Minibinder recognition of an HPt domain-containing protein

The target is an HPt domain-containing protein from Rhodobacterales.

Target sequence: MTALTKHVDIAIRGVRDRFLDRLGERCLEIETLMLAVDDRRPEQRLIKEIAMRAHKTAGISPTLGFKDLGEIALRVESRLSDYVSAGDWPACRQMIEELLDQMEAALDQTL

Starting binder sequence: SRAEKIIRALKKRLIRRLKKSKSRSAVRRYARYLKRVAEQFGLTPEETKEVMEEFKELVIEVFREQ

All structures here are computed rather than measured, and each change in binding is a prediction model's judgement of that mutant's interface.

Mutant 1. The binder replacement Y30F lowers computed binding. Y30, on the binder's second helix, rests against target L28 and E104 and hydrogen bonds to E104. Phenylalanine keeps the ring but lacks the hydroxyl, which suggests that the polar tip is useful here. The mutant cannot be placed reliably on the target, so its own contacts are unknown.

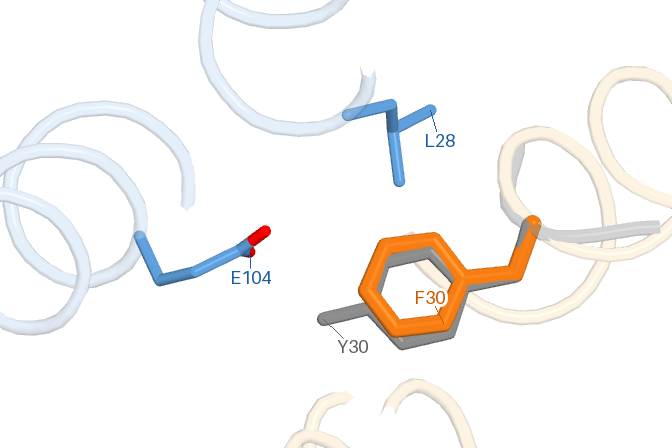
Y30F beside target L28 and E104, with the old side chain in gray, the new one in orange and target residues in blue. Here and below, any dashes link polar atoms that lie close in one sampled model; the text follows the consensus of the predictions, so the two can differ.

Mutant 2. With R29N, predicted affinity is far lower. Binder R29 reaches from the second helix to touch target G24 and form a salt bridge with target E104. No dependable pose emerges for the mutant, but a short, neutral asparagine probably gives up both reach and charge pairing with nothing to compensate.

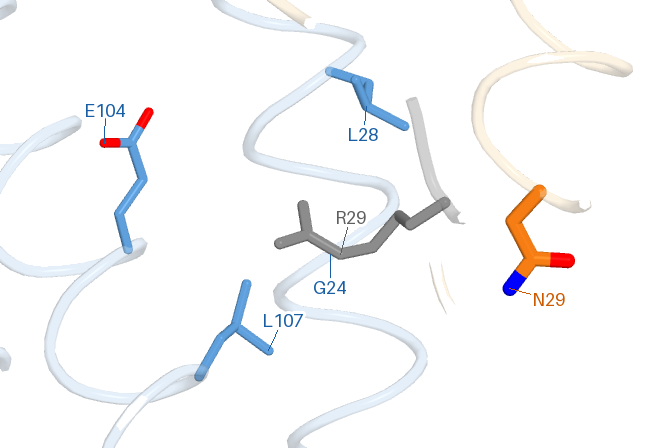
R29N with target G24, L28, E104 and L107.

Mutant 3. R13F and Y30L together send computed binding sharply down. R13, on the binder's first helix, forms salt bridges with target E31 and E97, which phenylalanine cannot do. Leucine likewise cannot reproduce the hydrogen bond from binder Y30 to target E104. The modelled pose is uncertain, and the cost cannot be divided between the replacements.

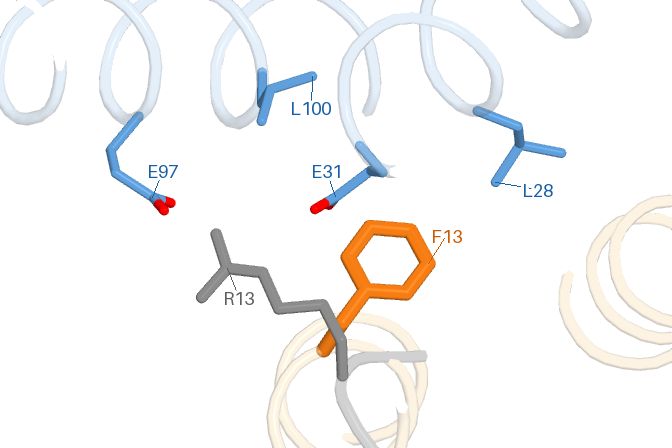
R13F, overlaid on the earlier design's pose, with target L28, E31, E97 and L100.

Mutant 4. S23E gives a much lower predicted affinity. S23 lies in the loop between the binder's first two helices and hydrogen bonds to target D108. Glutamate would bring a negative charge close to that aspartate. Repulsion is therefore a plausible cause, although there is no trustworthy pose to check it against.

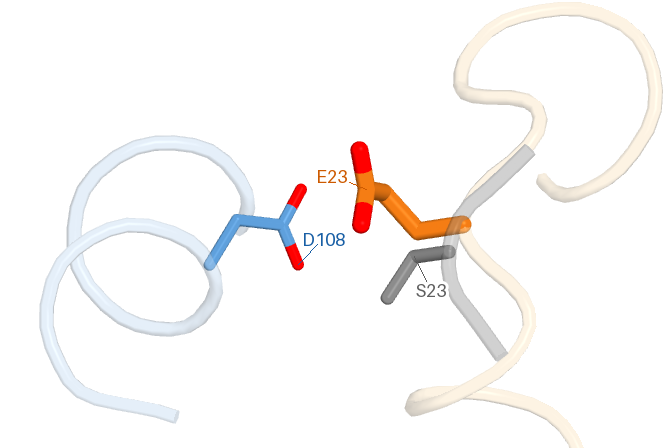
S23E beside target D108.

Mutant 5. Computed binding goes down with S25N and R36E. Binder position 25 stays marginal, grazing target T110 instead of D108 and L111. Binder R36 forms a salt bridge with target E25, whereas the new glutamate finds no lasting partner. Elsewhere, binder R13 comes near the like charge of target R93, binder Y33 leaves target E29, and binder R29 meets target L28. The lost salt bridge is a likely contributor, but its effect is not isolated.

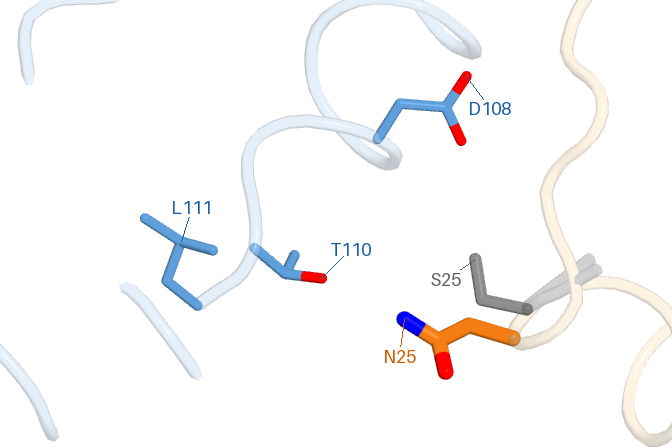
S25N with target D108, T110 and L111.

Mutant 6. Pairing K20F with Y30L makes predicted affinity far lower. In the running best, still the starting design, binder K20 forms a salt bridge with target D101 and binder Y30 hydrogen bonds to target E104. Both acids would lose a polar partner, which may explain the result, though the mutant's placement is unresolved.

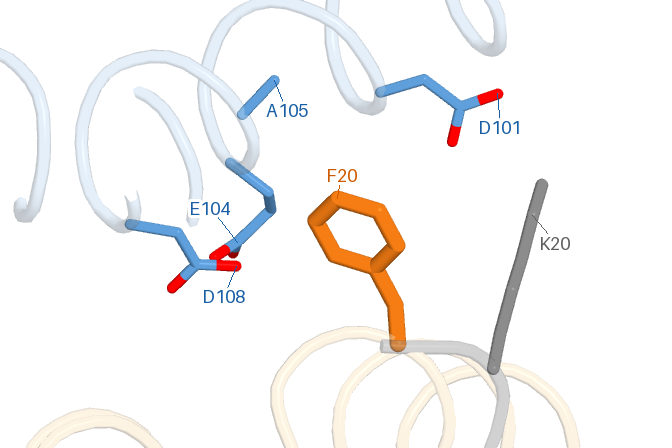
K20F, overlaid on the earlier design's pose, with target D101, E104, A105 and D108.

Mutant 7. Y30I with R36K brings computed binding down. Isoleucine removes the ring and hydroxyl that binder Y30 presents to target L28 and E104. Lysine keeps the charge that binder R36 offers target E25, but has less reach and fewer hydrogen bond donors. Either change could matter, and the predicted complex is too uncertain to tell them apart.

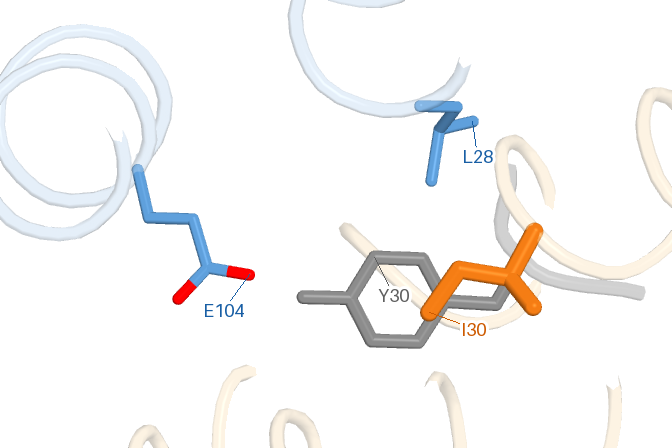
Y30I with target L28 and E104.

Mutant 8. Predicted affinity is lower for L10A. L10, on the binder's first helix, makes a hydrophobic contact with target L35. Alanine is presumably too small to cover that leucine as well, although the mutant has no reliable pose in which to see this.

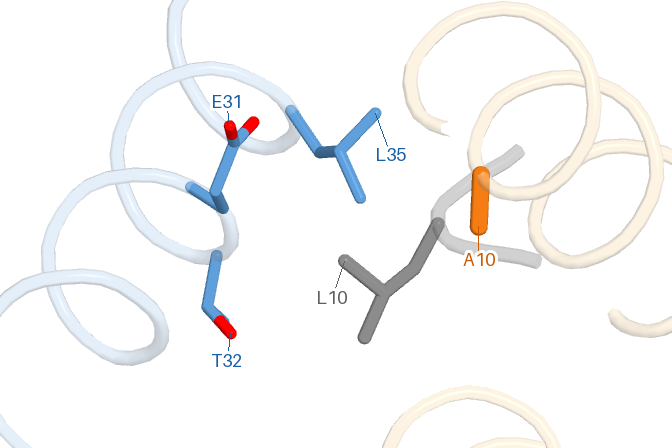
L10A with target E31, T32 and L35.

Mutant 9. R17H causes a large drop in computed binding. From the first helix, binder R17 forms salt bridges with target E31, E97 and D101 and lies against target L100 and E104. Histidine is shorter and mostly uncharged at neutral pH, so it probably cannot serve this acidic cluster. Its contacts cannot be modelled with confidence.

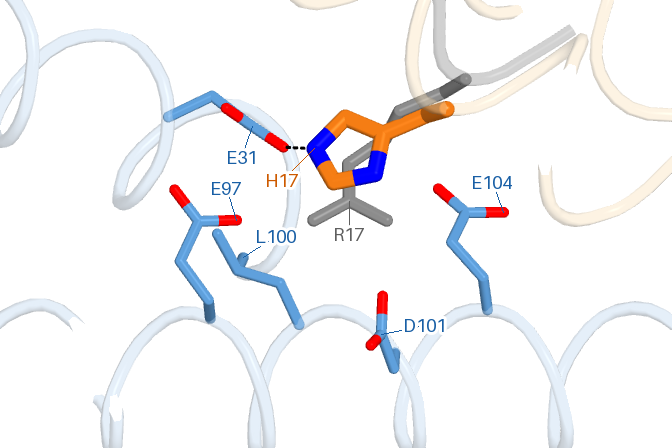
R17H with target E31, E97, L100, D101 and E104.

Mutant 10. With Y33H, computed binding goes up. On the binder's second helix, histidine does what tyrosine does: it touches target L28 and E29 and hydrogen bonds to target T32 and the backbone of L28. Around it, binder R29 gains contact with target L28 and binder V37 with target T32, while binder S23 loses its hydrogen bond to target D108. The smaller ring may let the helix settle closer. This mutant becomes the running best, and Y33H is carried forward.

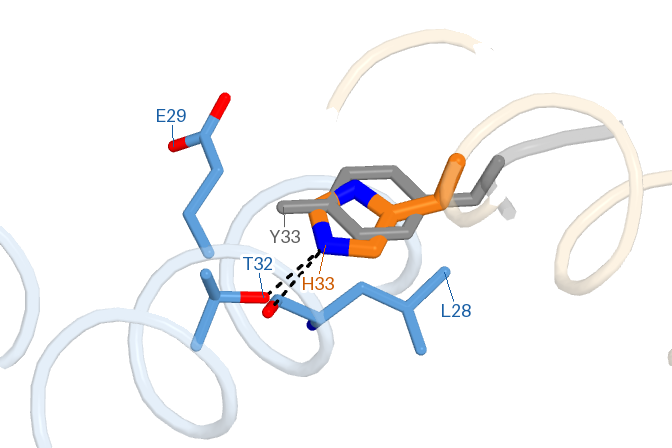
Y33H with target L28, E29 and T32.

Mutant 11. K12E leaves predicted affinity far below that of the new running best. Neither residue at this first-helix position touches the target consistently. Binder R17 gains a salt bridge with target E97 and binder H33 loses contact with target E29, shifts that hardly explain so large a fall. Reversing a positive charge may weaken longer-range attraction to the acidic target surface.

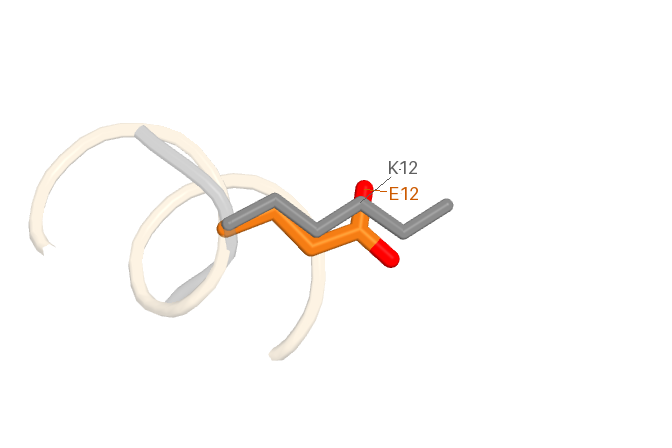
K12E, with no target residue near enough to be drawn.

Mutant 12. Computed binding goes down steeply with I6L and K11N. Binder position 6 switches its contact from target A36 to L35, while position 11 has no stable contact before or after. Binder R2 loses its hydrogen bond to the backbone of target A36, binder R13 approaches target R93, and binder R13 and R17 rearrange among the target's acids. This suggests a shifted first helix, but this mutant alone cannot show which replacement is responsible.

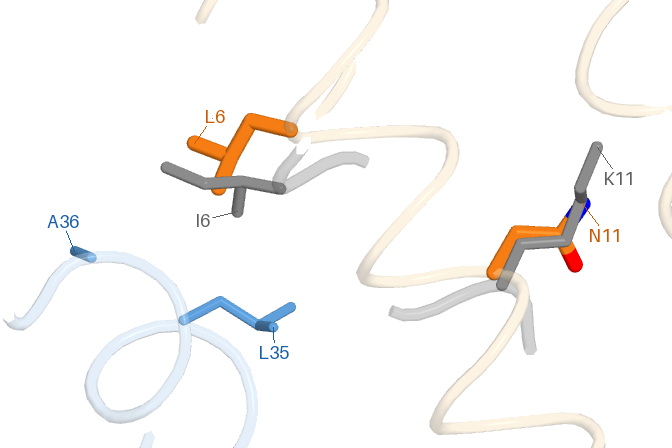
I6L and K11N with target L35 and A36.

Mutant 13. For R29I, predicted affinity is much lower. In the running best, binder R29 lies against target G24 and L28. Isoleucine is shorter, branched and uncharged, so the cause may be an uncompensated loss of contact or of positive charge. The model finds no convincing placement for this mutant.

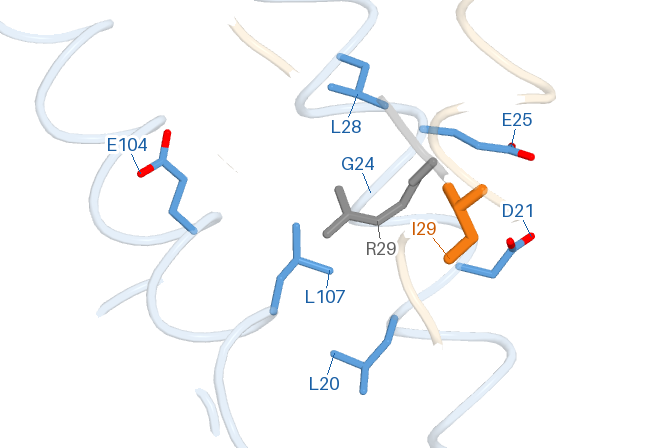
R29I with nearby target residues, including G24, L28 and E104.

Mutant 14. I6L alone takes computed binding down. The side chain again moves from target A36 to L35, and binder R2 again loses its hydrogen bond to the target backbone. New contacts from binder R17 to target E31 and E97 do not make up the difference. Isoleucine's shape may seat this end of the helix better. The fall is smaller than in mutant 12, implying that K11N adds a cost there.

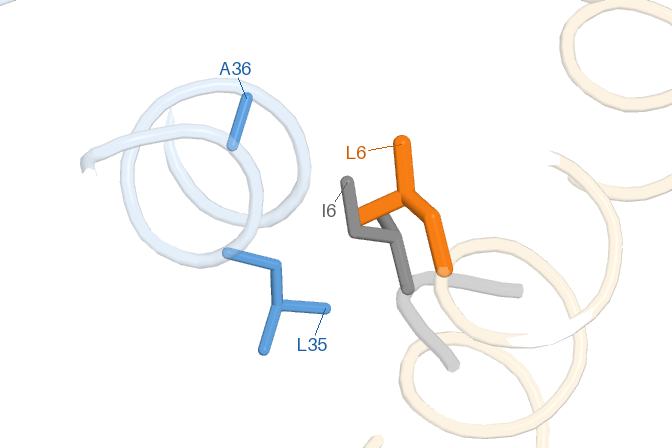
I6L with target L35 and A36.

Mutant 15. S21R combined with Y30F gives a far lower predicted affinity. Binder S21, at the end of the first helix, only brushes target D108, whereas arginine forms a salt bridge with it. Binder K20 also gains one with target D101. Binder F30 stays against target L28 but has no hydrogen bond to target E104. That loss echoes mutant 1, yet the contacts do not account for the size of the drop, and S21R may share in it.

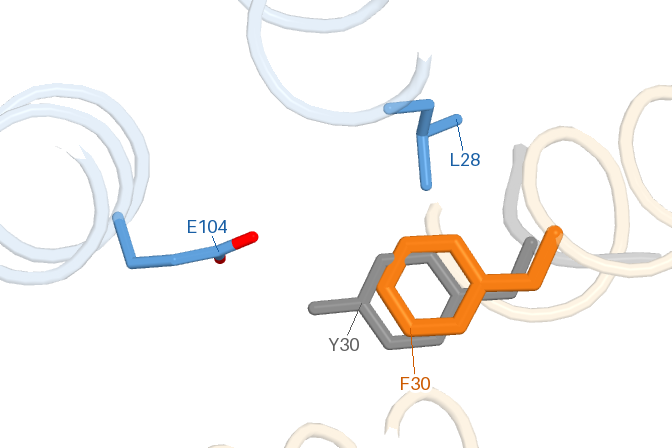
Y30F with target L28 and E104.

Mutant 16. R2E and S25K together lower computed binding greatly. Binder E2 loses the arginine's hydrogen bond to the backbone of target A36, and binder I6, R13 and R17 lose packing against target A36, E31 and E104, respectively. Binder K25 gains a hydrogen bond to the backbone of target D108, and binder R17, K20 and S23 gain polar links to target E97, D101 and D108. Looser packing along the first helix may outweigh those additions, though the two replacements are not separated.

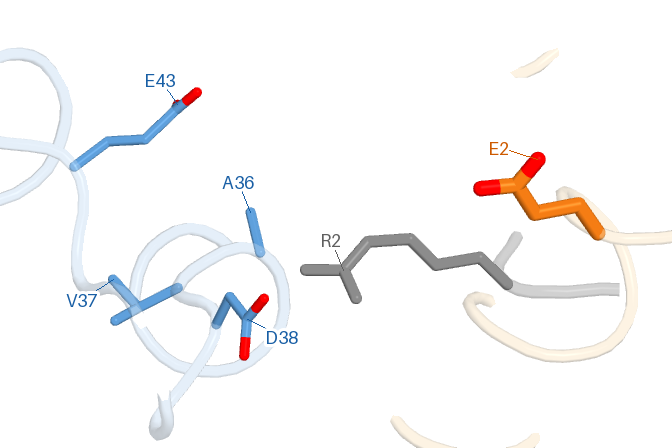
R2E with target A36, V37, D38 and E43.

Mutant 17. With A26K and R29I, predicted affinity is higher. Binder A26, on the second helix, has no regular partner, but lysine reaches target D108 and forms a salt bridge. Binder I29 only skims target L28. Binder R17 gains a salt bridge with target E104 and binder F41 meets target A36, while binder Y30 loses its hydrogen bond to target E104 and binder H33 its contact with target E29. Since R29I alone is very costly in mutant 13, A26K accounts for the reversal, perhaps by restoring positive charge in a better place. Both replacements join Y33H in the running best.

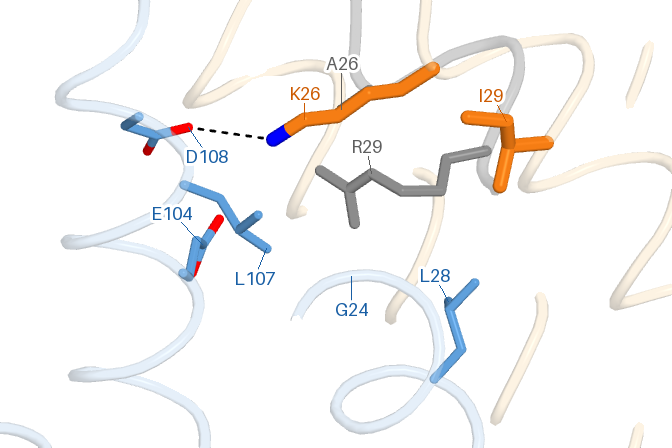
R29I and A26K with target G24, L28, E104, L107 and D108.

Mutant 18. R2F drives computed binding far down. In the running best, binder R2 hydrogen bonds to the backbone of target A36 and lies against target D38, in the adjoining loop. Phenylalanine merely rests on target A36, which binder F41 no longer touches. Binder K26 and Y30 gain polar links to target E104 without offsetting the loss. This edge of the site seems to prefer a positively charged hydrogen bond donor.

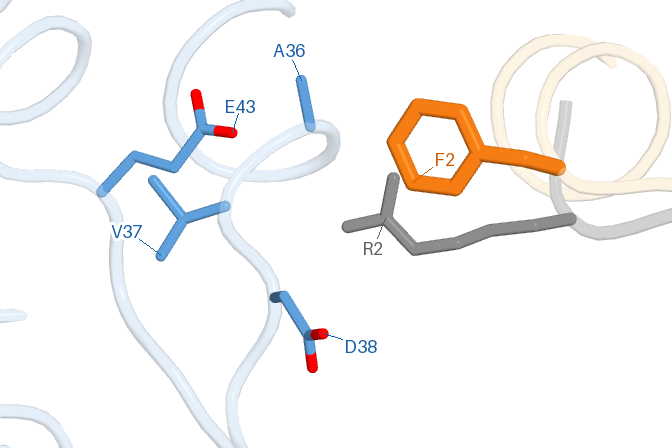
R2F with target A36, V37, D38 and E43.

Mutant 19. Predicted affinity is much lower with R16A and Y30F. Binder R16 makes only glancing contact with target E31, and alanine makes none that persists. Binder position 30 rests on target L28 with either ring. These small changes do not explain the outcome, though the missing charge, the missing hydroxyl or both may contribute.

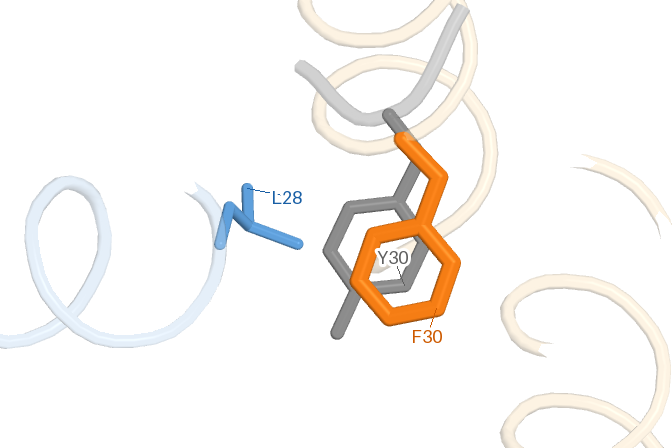
Y30F beside target L28.

The best design overall is mutant 17, which carries A26K, R29I and Y33H. Its predicted affinity is far higher than that of the starting design, and its interface is modelled with confidence.

Final binder sequence: SRAEKIIRALKKRLIRRLKKSKSRSKVRIYARHLKRVAEQFGLTPEETKEVMEEFKELVIEVFREQ

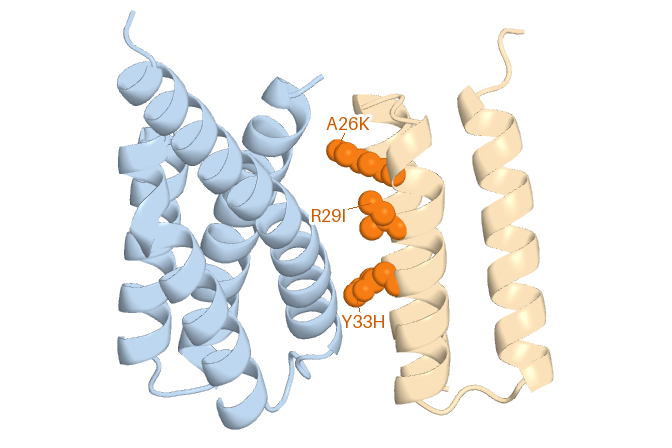
The whole final complex, with the target in pale blue, the binder in pale orange and the side chains changed by A26K, R29I and Y33H as orange spheres.

The predictions favor a binder that meets the target's acids with long, positive side chains. Binder R13 pairs with target E31 and E97, binder R17 with target E31 and E104, and binder K26 with target D108. At the edge of the site, binder R2 hydrogen bonds to the backbone of target A36.

They also favor closely fitted packing along the target helix running from L28 to A36. Binder I6, A9 and L10 cover target L35, with isoleucine preferred to leucine at position 6 and leucine to alanine at position 10. Binder V37 and F41 cover target T32. Against target L28, rings with a polar group fare best: tyrosine at binder position 30, and at position 33 a compact histidine that hydrogen bonds to the target's backbone and to its T32.

The predictions disfavor new acids on the binder, since every mutant with glutamate at position 2, 12, 23 or 36 has lower computed binding. They also disfavor replacing binder Y30 or removing positive charge, even where it makes no direct contact. Among these mutants, binder R29 is dispensable only when K26 accompanies the change. An added salt bridge is no guarantee of higher predicted affinity when existing hydrogen bonds or packing are lost along with it.